Biochemist: The target is the antitoxin Xre/MbcA/ParS-like toxin-binding domain-containing protein from Bdellovibrionota.

Target sequence: MSESASLNEERSIPEWLRRIQLDWALSIDQLCAILRVDPPLLEAWIVPNETNRAFSGTIPPGLDSAVPLISIYRRLTQMHPETEDQVKWLFTAHTDFGGAKPIDVAASSLENLYWVGYFLDSAQLKK

Starting nanobody, numbered sequentially along its chain: QVQLVESGGGLVQPGGSLRLSCAASRSISSNYVMGWYRQAPGKERESVASHFGNFAPLYADSVKGRFTISRDNAKNTVYLQMNSLKPEDTAVYYCTTRKLPFGDESWGQGTQVTVSS

Predicted starting complex, target first:
Amino acid sequence: MSESASLNEERSIPEWLRRIQLDWALSIDQLCAILRVDPPLLEAWIVPNETNRAFSGTIPPGLDSAVPLISIYRRLTQMHPETEDQVKWLFTAHTDFGGAKPIDVAASSLENLYWVGYFLDSAQLKK
Amino acid sequence: QVQLVESGGGLVQPGGSLRLSCAASRSISSNYVMGWYRQAPGKERESVASHFGNFAPLYADSVKGRFTISRDNAKNTVYLQMNSLKPEDTAVYYCTTRKLPFGDESWGQGTQVTVSS
């Protein structure tokens, strides 16, 4: 029962969101639309060098959206290891989404954000 | 509707430790956000720690390195280990939870922590 030297805790949610923003070249407005949060709150979350930061007040808003968005990011990187291909997938209209871009579907509602994640999970399992 | 009951508060000297517990009235699973907040007299309530899924916990800057949130889903219980306590940590501590994506917040009634020499 030898533990390999696993040096990493799982990343915090703000760390994941910053990675997503940078890798996908999302504007603050685009990321806010997906997360359904106000820009000042999001900026406070993802300010450089501010990881593991707790919010003042209530349980952090945007958490309902952040979880499925991170899941989409993980799945998309498994399916398309190159960032350019991930961006192309997100911003290209797909018939499976009624001719809409996956990024716009993800931003349209929380339910649709979860649906994009489900679509990727199902596509990865089907041949 | 999840009911939450905090325990483990008390009086402790500066530099001491306490472990807070938060028992949930029903199963809490990885899709519940668990959090600890505190409110000192005359001050606004502030977030102390939160945890969801397999992500790293979030902590207030004032408690990083001293406090650790954890959970035991089999016991439906969340913990806050508080080490190196300071007088500034004196507050009523509240446990909170919300089921994602659409659950309402639930709050406990709080437990008093007093750090005094």
């Amino acid at each position: 029962m030898s533990e390999s030297a696993s040096l990493n805790e799982e990343r915090s949610i703000p760390e994941w969101l910053r990675r997503i923003q940078l890798d996908w070249a999302l504007s603050i407005d685009q990321l806010c639309a997906i997360l359904r949060v106000d820009p000042p709150l999001l900026e406070a979350w993802i300010v450089p060098n501010e990881t593991n930061r707790a919010f003042s007040g209530t349980i952090p808003p945007g958490l309902d959206s952040a979880v499925p968005l991170i899941s989409i990011y993980r799945r998309l990187t498994q399916m398309h290891p190159e960032t350019e291909d991930q961006v192309k997938w997100l911003f290209t209209a797909h018939t499976d989404f009624g001719g809409a871009k996956p990024i716009d579907v993800a931003a349209s509602s929380l339910e649709n954000l979860y649906w994009v994640g489900y679509f990727l999970d199902s596509a990865q399992l089907k041949k | 509707q999840v009911q939450l009951v905090e325990s483990g508060g008390g009086l402790v000297q500066p530099g001491g430790s306490l472990r807070l517990s938060c028992a949930a009235s029903r199963s809490i699973s990885s899709n519940y956000v668990m959090g600890w907040y505190r409110q000192a007299p005359g001050k606004e309530r502030e977030s102390v720690a939160s945890h969801f899924g397999n992500f790293a916990p979030l902590y207030a800057d004032s408690v990083k390195g001293r406090f650790t949130i954890s959970r035991d889903n089999a016991k439906n219980t969340v913990y806050l280990q508080m080490n190196s306590l300071k007088p500034e940590d004196t507050a009523v501590y509240y446990c909170t939870t919300r089921k994602l994506p659409f659950g309402d917040e639930s709050w406990g009634q709080g437990t008093q922590v007093t750090v005094s020499s």

Structural biologist: Every structure and binding outcome here is a prediction, with no experimental measurement behind it.

Biochemist: Is binding preserved, improved or reduced following F55V/P57H in the nanobody?

Structural biologist: Sharply reduced, by prediction. In CDR2, F55 rests against the target's I13, W16 and I70, while P57 only grazes target N52. The variant has no reliable pose. Valine may be too small for that hydrophobic patch, though the two swaps cannot be separated.

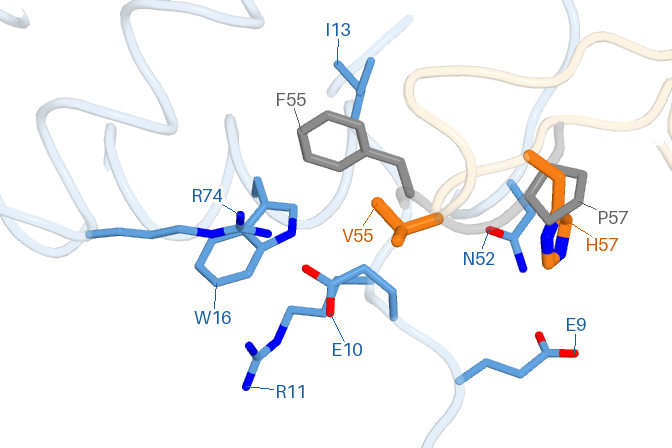
F55V/P57H on the parent's pose near target I13, W16 and N52, with old side chains gray, new ones orange and target residues blue. The close-ups each come from a single predicted structure, whose polar contacts are dashed; the text counts only contacts that most of the models share.

Biochemist: Can you tell me whether V33S/E105D improves or worsens binding?

Structural biologist: It is predicted to worsen it greatly. V33 in CDR1 touches target I59 and L63, and E105 in CDR3 lies against I59 and hydrogen-bonds to its backbone. No convincing complex remains. Serine gives up nonpolar surface, and the shorter aspartate may not reach that backbone.

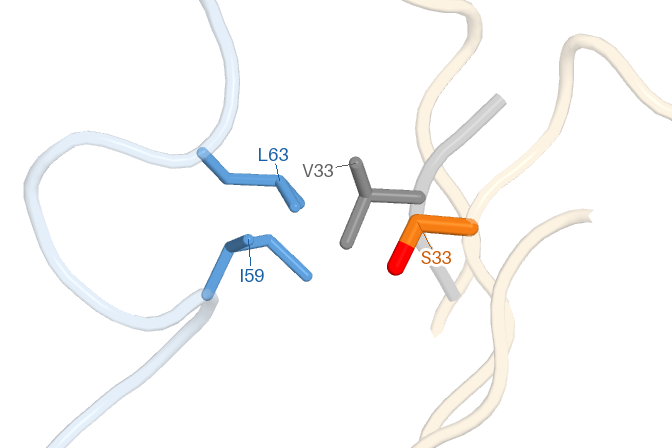
V33S beside target I59 and L63.

Biochemist: Suppose I claim L58F/R98N binds better than the parent sequence. Agree or disagree?

Structural biologist: Disagree; modelled binding is far worse. L58 in CDR2 contacts target P14, N52 and R53, while R98 in CDR3 leans on target I59 and forms a salt bridge with D64. The variant cannot be placed confidently. Asparagine lacks the charge for that bridge, and phenylalanine may fit poorly.

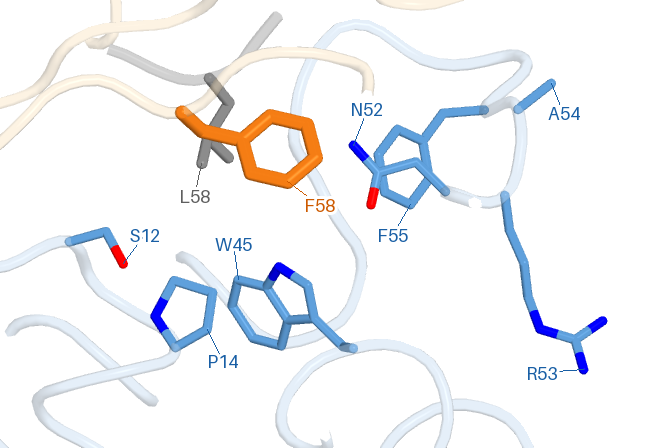
L58F among target P14, W45, N52 and R53.

Biochemist: Would you be able to tell me whether P101L damages the interface?

Structural biologist: Yes, predicted binding suffers badly. P101 in CDR3 sits against target D64 and Y114, and with leucine the binding mode becomes uncertain. Proline restricts the backbone, so I suspect the loop needs its rigidity or its compact ring.

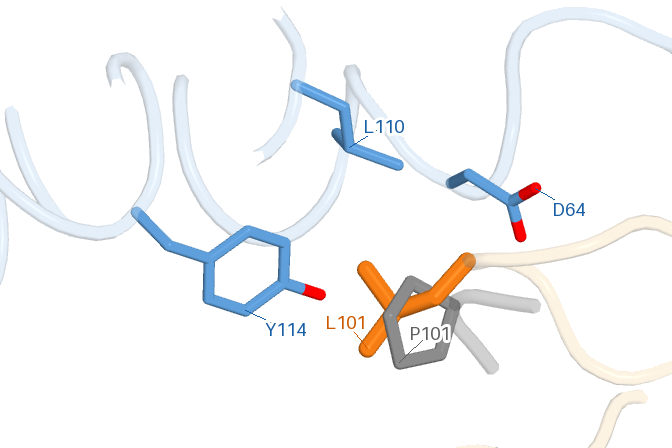
P101L on the parent's pose, with target D64, L110 and Y114.

Biochemist: Does Y59F give better affinity than the parent sequence has?

Structural biologist: No, computed affinity is about equal, and the swap is not kept. Y59 in CDR2 makes backbone-to-backbone hydrogen bonds with target N52 and A54, whereas F59 merely brushes those two and R53. Apparently neither the hydroxyl nor those bonds matter much.

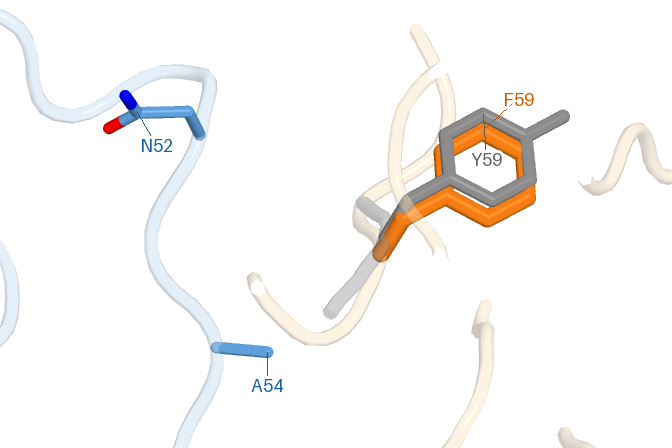
Y59F near target N52 and A54.

Biochemist: After L58Y/R98G, is binding preserved, improved or reduced?

Structural biologist: Much reduced in the prediction. This again replaces the leucine beside target P14 and removes the charge paired with target D64, leaving no dependable pose. Glycine may also loosen CDR3. Both steps combine an aromatic at 58 with loss of the arginine, so either could be responsible.

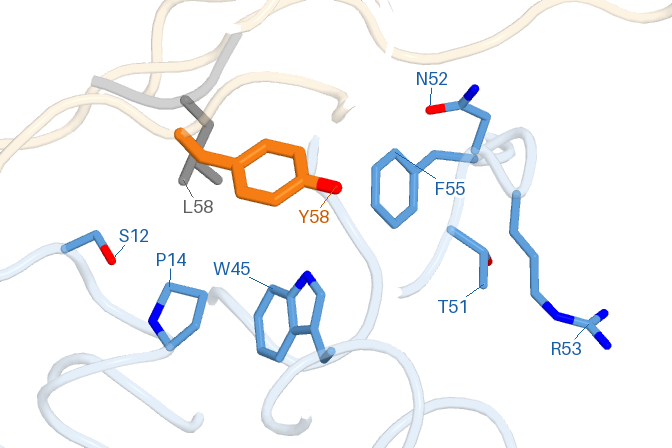
L58Y among target P14, W45, N52 and R53.

Biochemist: Does L100D improve or worsen binding?

Structural biologist: It worsens predicted binding severely. L100 in CDR3 meets target L63, leucine against leucine, while the aspartate variant finds no clear placement. Burying a charge there is probably costly, especially with the target's acidic D64 nearby.

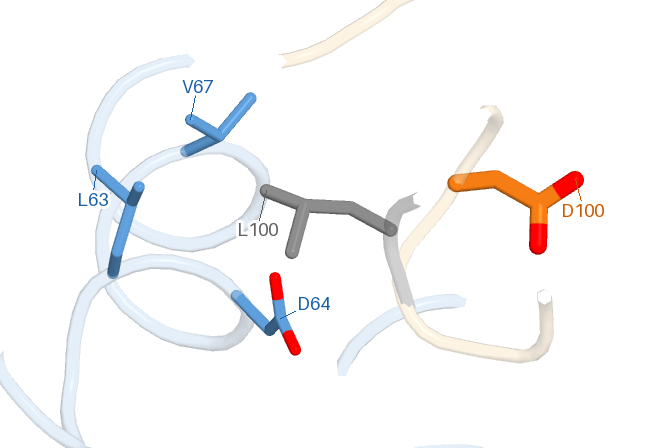
L100D beside target L63, D64 and V67.

Biochemist: My claim is that N54Y/A56L is a better binder than the parent sequence. Do you agree?

Structural biologist: I disagree; it is expected to bind far worse. In CDR2, N54 hardly reaches target E10, but A56 pairs its backbone with those of target E10 and R11 and nestles against S12. The variant's pose is unresolved. Larger side chains could obstruct that close approach.

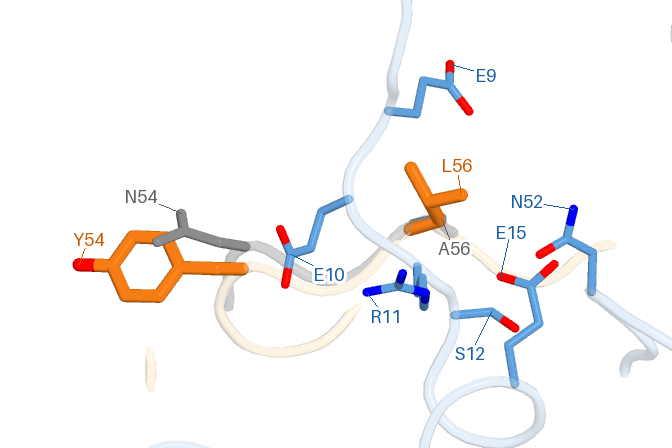
N54Y/A56L on the parent's pose, with target E10, R11 and S12.

Biochemist: Would A56M/T96N damage the interface?

Structural biologist: Yes, computed binding falls steeply. T96 in CDR3 only skims target I59, whereas A56 lies close along target E10 to S12. Crowding by methionine is plausible, but with two swaps and no trustworthy pose, that remains an inference.

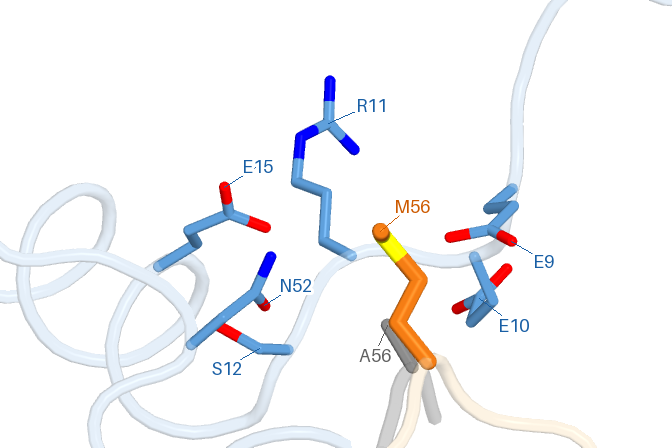
A56M on the parent's pose, with target E10, R11 and S12.

Biochemist: Does L100I give better affinity than the parent sequence?

Structural biologist: Yes, far better predicted affinity, and it becomes the parent sequence. Where leucine touches target L63, isoleucine touches both L63 and D64, and the nanobody shifts. Its framework S47 gains contact with target G57 and hydrogen bonds to the backbone and side chain of target T58. Framework Y37 gives up its packing against both and its bond to the T58 backbone. Isoleucine stays hydrophobic but branches nearer the backbone, which may favor this new seating.

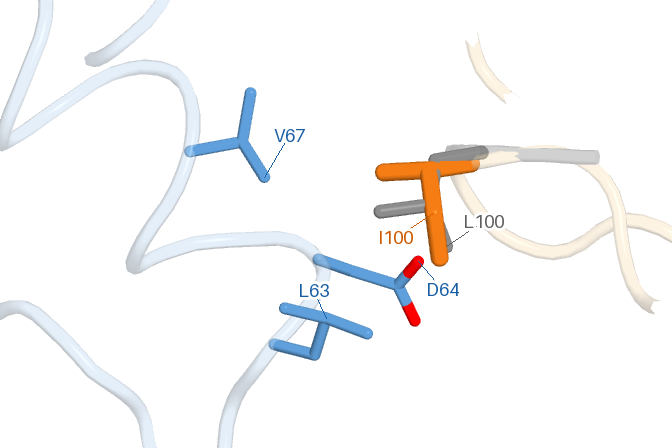
L100I with the earlier binder laid onto the new pose, beside target L63, D64 and V67.

Biochemist: On that background, is binding preserved, improved or reduced by K99E/F102L?

Structural biologist: Improved, by prediction, so both CDR3 swaps join L100I in the parent sequence. Neither residue at 99 holds a steady target contact. L102 keeps phenylalanine's backbone hydrogen bond to target D64 and its contact with L110, but stops packing against D64. These contacts don't explain the gain, and neither swap can take sole credit.

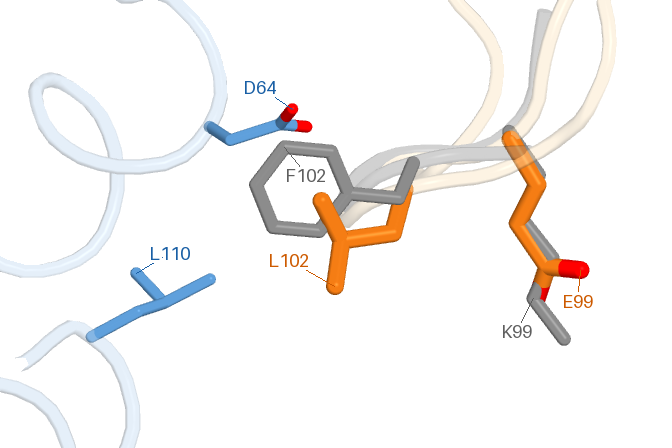
K99E/F102L with target D64 and L110.

Biochemist: Can you tell me whether L58I/Y59P improves or worsens binding?

Structural biologist: It worsens modelled binding greatly. Binder L58 now contacts target S12, P14, W45, T58 and P60, and isoleucine keeps all but W45. Position 59 just grazes target T58 either way, but framework A49 loses its backbone hydrogen bond to that threonine. The missing tryptophan contact or a backbone constrained by proline could be the cause.

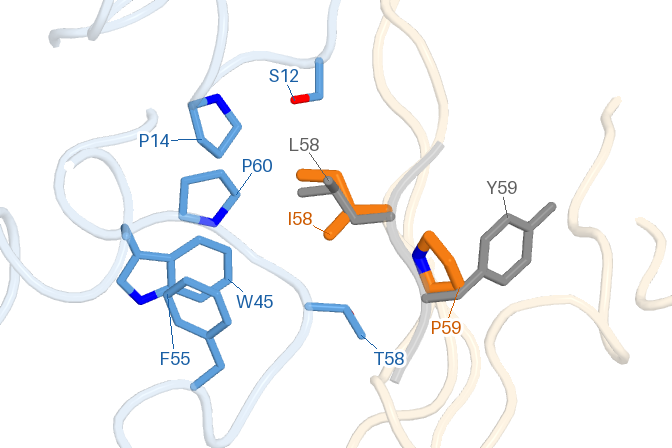
L58I/Y59P among target S12, P14, W45, T58 and P60.

Biochemist: Claim: F52R/F55L binds better than the parent sequence. Agree or disagree?

Structural biologist: Disagree; the prediction is far worse. In CDR2, F52 covers target V67 and F55 covers target I13, W16 and I70. Without these rings, no credible pose emerges. Arginine brings charge to a nonpolar surface and leucine offers less area, so both may contribute.

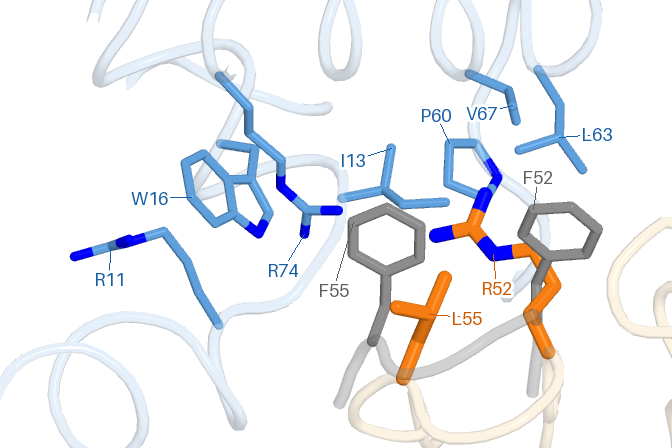
F52R/F55L on the parent's pose, with target I13, W16, L63 and V67.

Biochemist: Can you say whether A56N/Y59T damages the interface?

Structural biologist: Yes, binding is expected to suffer heavily. A56 bonds backbone to backbone with target R11 and touches S12, while Y59 hardly meets target T58. The variant's placement is uncertain. Every larger residue tried at 56 fares badly, suggesting limited room, although each comes with a second swap.

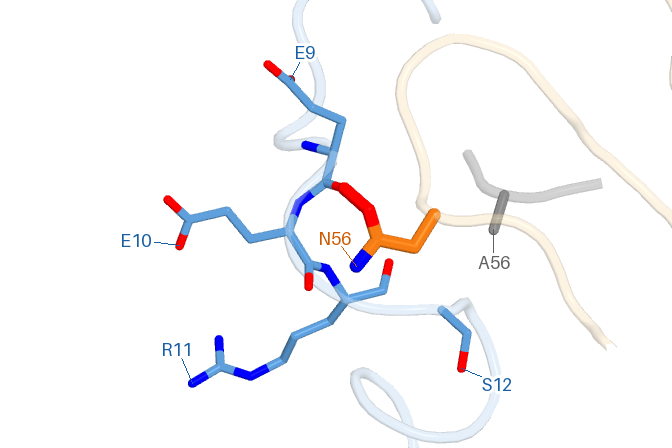
A56N near target E10, R11 and S12.

Biochemist: Does I100Y give better affinity than the parent sequence has?

Structural biologist: No, much poorer computed affinity. I100 now rests on target L63 and V67. Tyrosine keeps both, adds target D64 and hydrogen-bonds to Y114, but the nanobody moves. Its S47 and A49 lose their hydrogen bonds to target T58, and its Y37 returns to target G57 and T58. The bulky ring seems to gain local contacts at the expense of the overall fit.

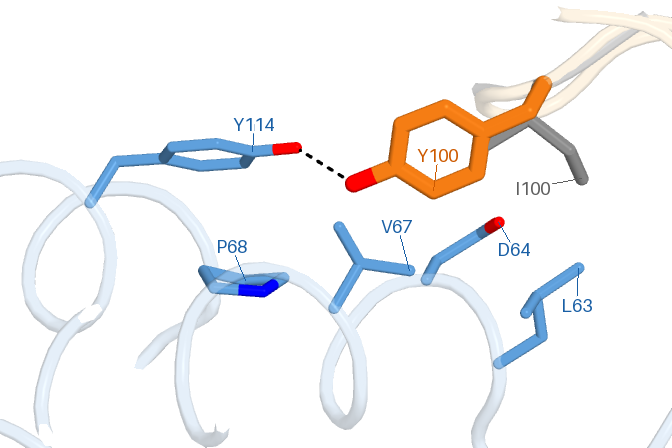
I100Y with the earlier binder laid onto the new pose, beside target L63, D64, V67 and Y114.

Biochemist: Is binding preserved, improved or reduced following N54K/L102F?

Structural biologist: Strongly reduced, as modelled. N54 has no steady partner, and lysine only brushes target E10. Restoring F102 restores packing against target D64 and retains the backbone bond and L110 contact, while binder S47 loses its bond to the side chain of target T58. That fits a preference for leucine at 102, but neither comparison isolates it.

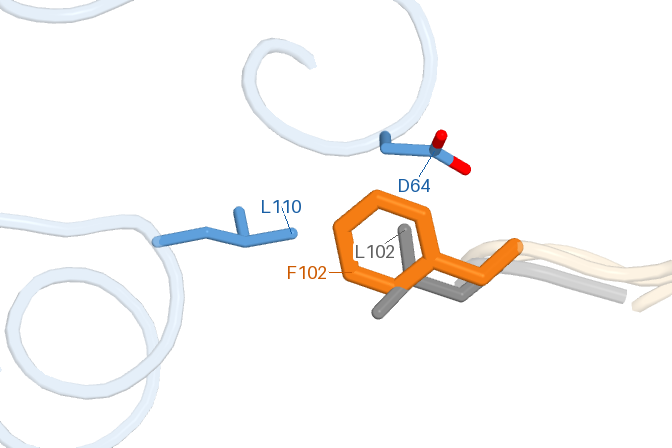
L102F beside target D64 and L110.

Biochemist: Say I claim V33Y/F55H is a better binder than the parent sequence. Do you agree?

Structural biologist: No, it is predicted to bind far worse. V33 fits against target I59 and L63, and F55 against the patch around target W16. The variant yields no reliable complex. Tyrosine may overfill the first site, and histidine may be too small and polar for the second.

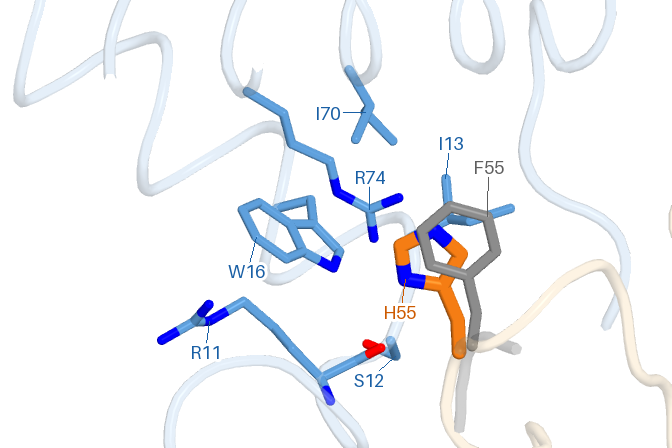
F55H on the parent's pose, with target I13, W16 and I70.

Biochemist: Would you be able to tell me whether F52L damages the interface?

Structural biologist: Yes, predicted binding suffers greatly. F52 contacts target V67, whereas leucine contacts L63 and the pose shifts. Binder S47 loses its packing with target G57 and its hydrogen bonds to T58, and binder Y37 takes over there. The ring probably helps hold the nanobody in the more favorable seating.

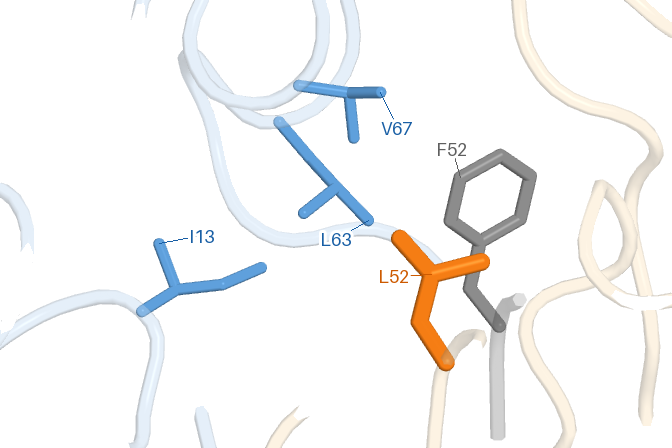
F52L near target I13, L63 and V67.

Biochemist: Which design comes out best overall?

Structural biologist: The one carrying K99E/L100I/F102L, with a confidently modelled interface and far better predicted binding than the start.

Final sequence: QVQLVESGGGLVQPGGSLRLSCAASRSISSNYVMGWYRQAPGKERESVASHFGNFAPLYADSVKGRFTISRDNAKNTVYLQMNSLKPEDTAVYYCTTREIPLGDESWGQGTQVTVSS

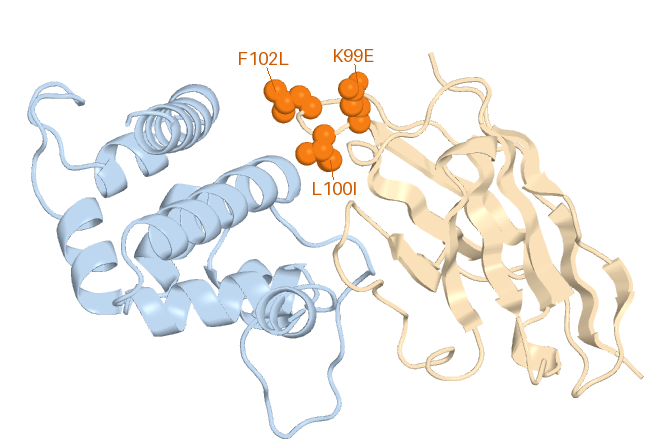
The final complex, with the target pale blue, the binder pale orange and the K99E/L100I/F102L side chains as orange spheres.

Biochemist: So what does this target want from a binder?

Structural biologist: The predictions favor closely fitted hydrophobic side chains against its helices. Single swaps give the clearest evidence: isoleucine at binder position 100 against target L63 and V67, phenylalanine at 52 against V67, and proline at 101 against D64 and Y114. Paired swaps suggest keeping binder F55 on target I13, W16 and I70, binder L58 by target P14 and W45, and binder V33 on target I59 and L63. They also support binder L102 against target L110, together with binder E99.

On the polar side, the favored pose has binder S47, A49 and S50 hydrogen-bonding to target T58, a small alanine at 56 pairing with the backbone of target R11, and binder R98 bridging to target D64. Position 59 tolerates losing its hydroxyl.

The predictions argue against an acid or a large ring at 100 and leucine at 52 or 101, and less directly against bulk at 56, aromatics at 58, or giving up F55 or R98. Extra local contacts appear to be a poor trade when they pull the framework off its hydrogen bonds to target T58.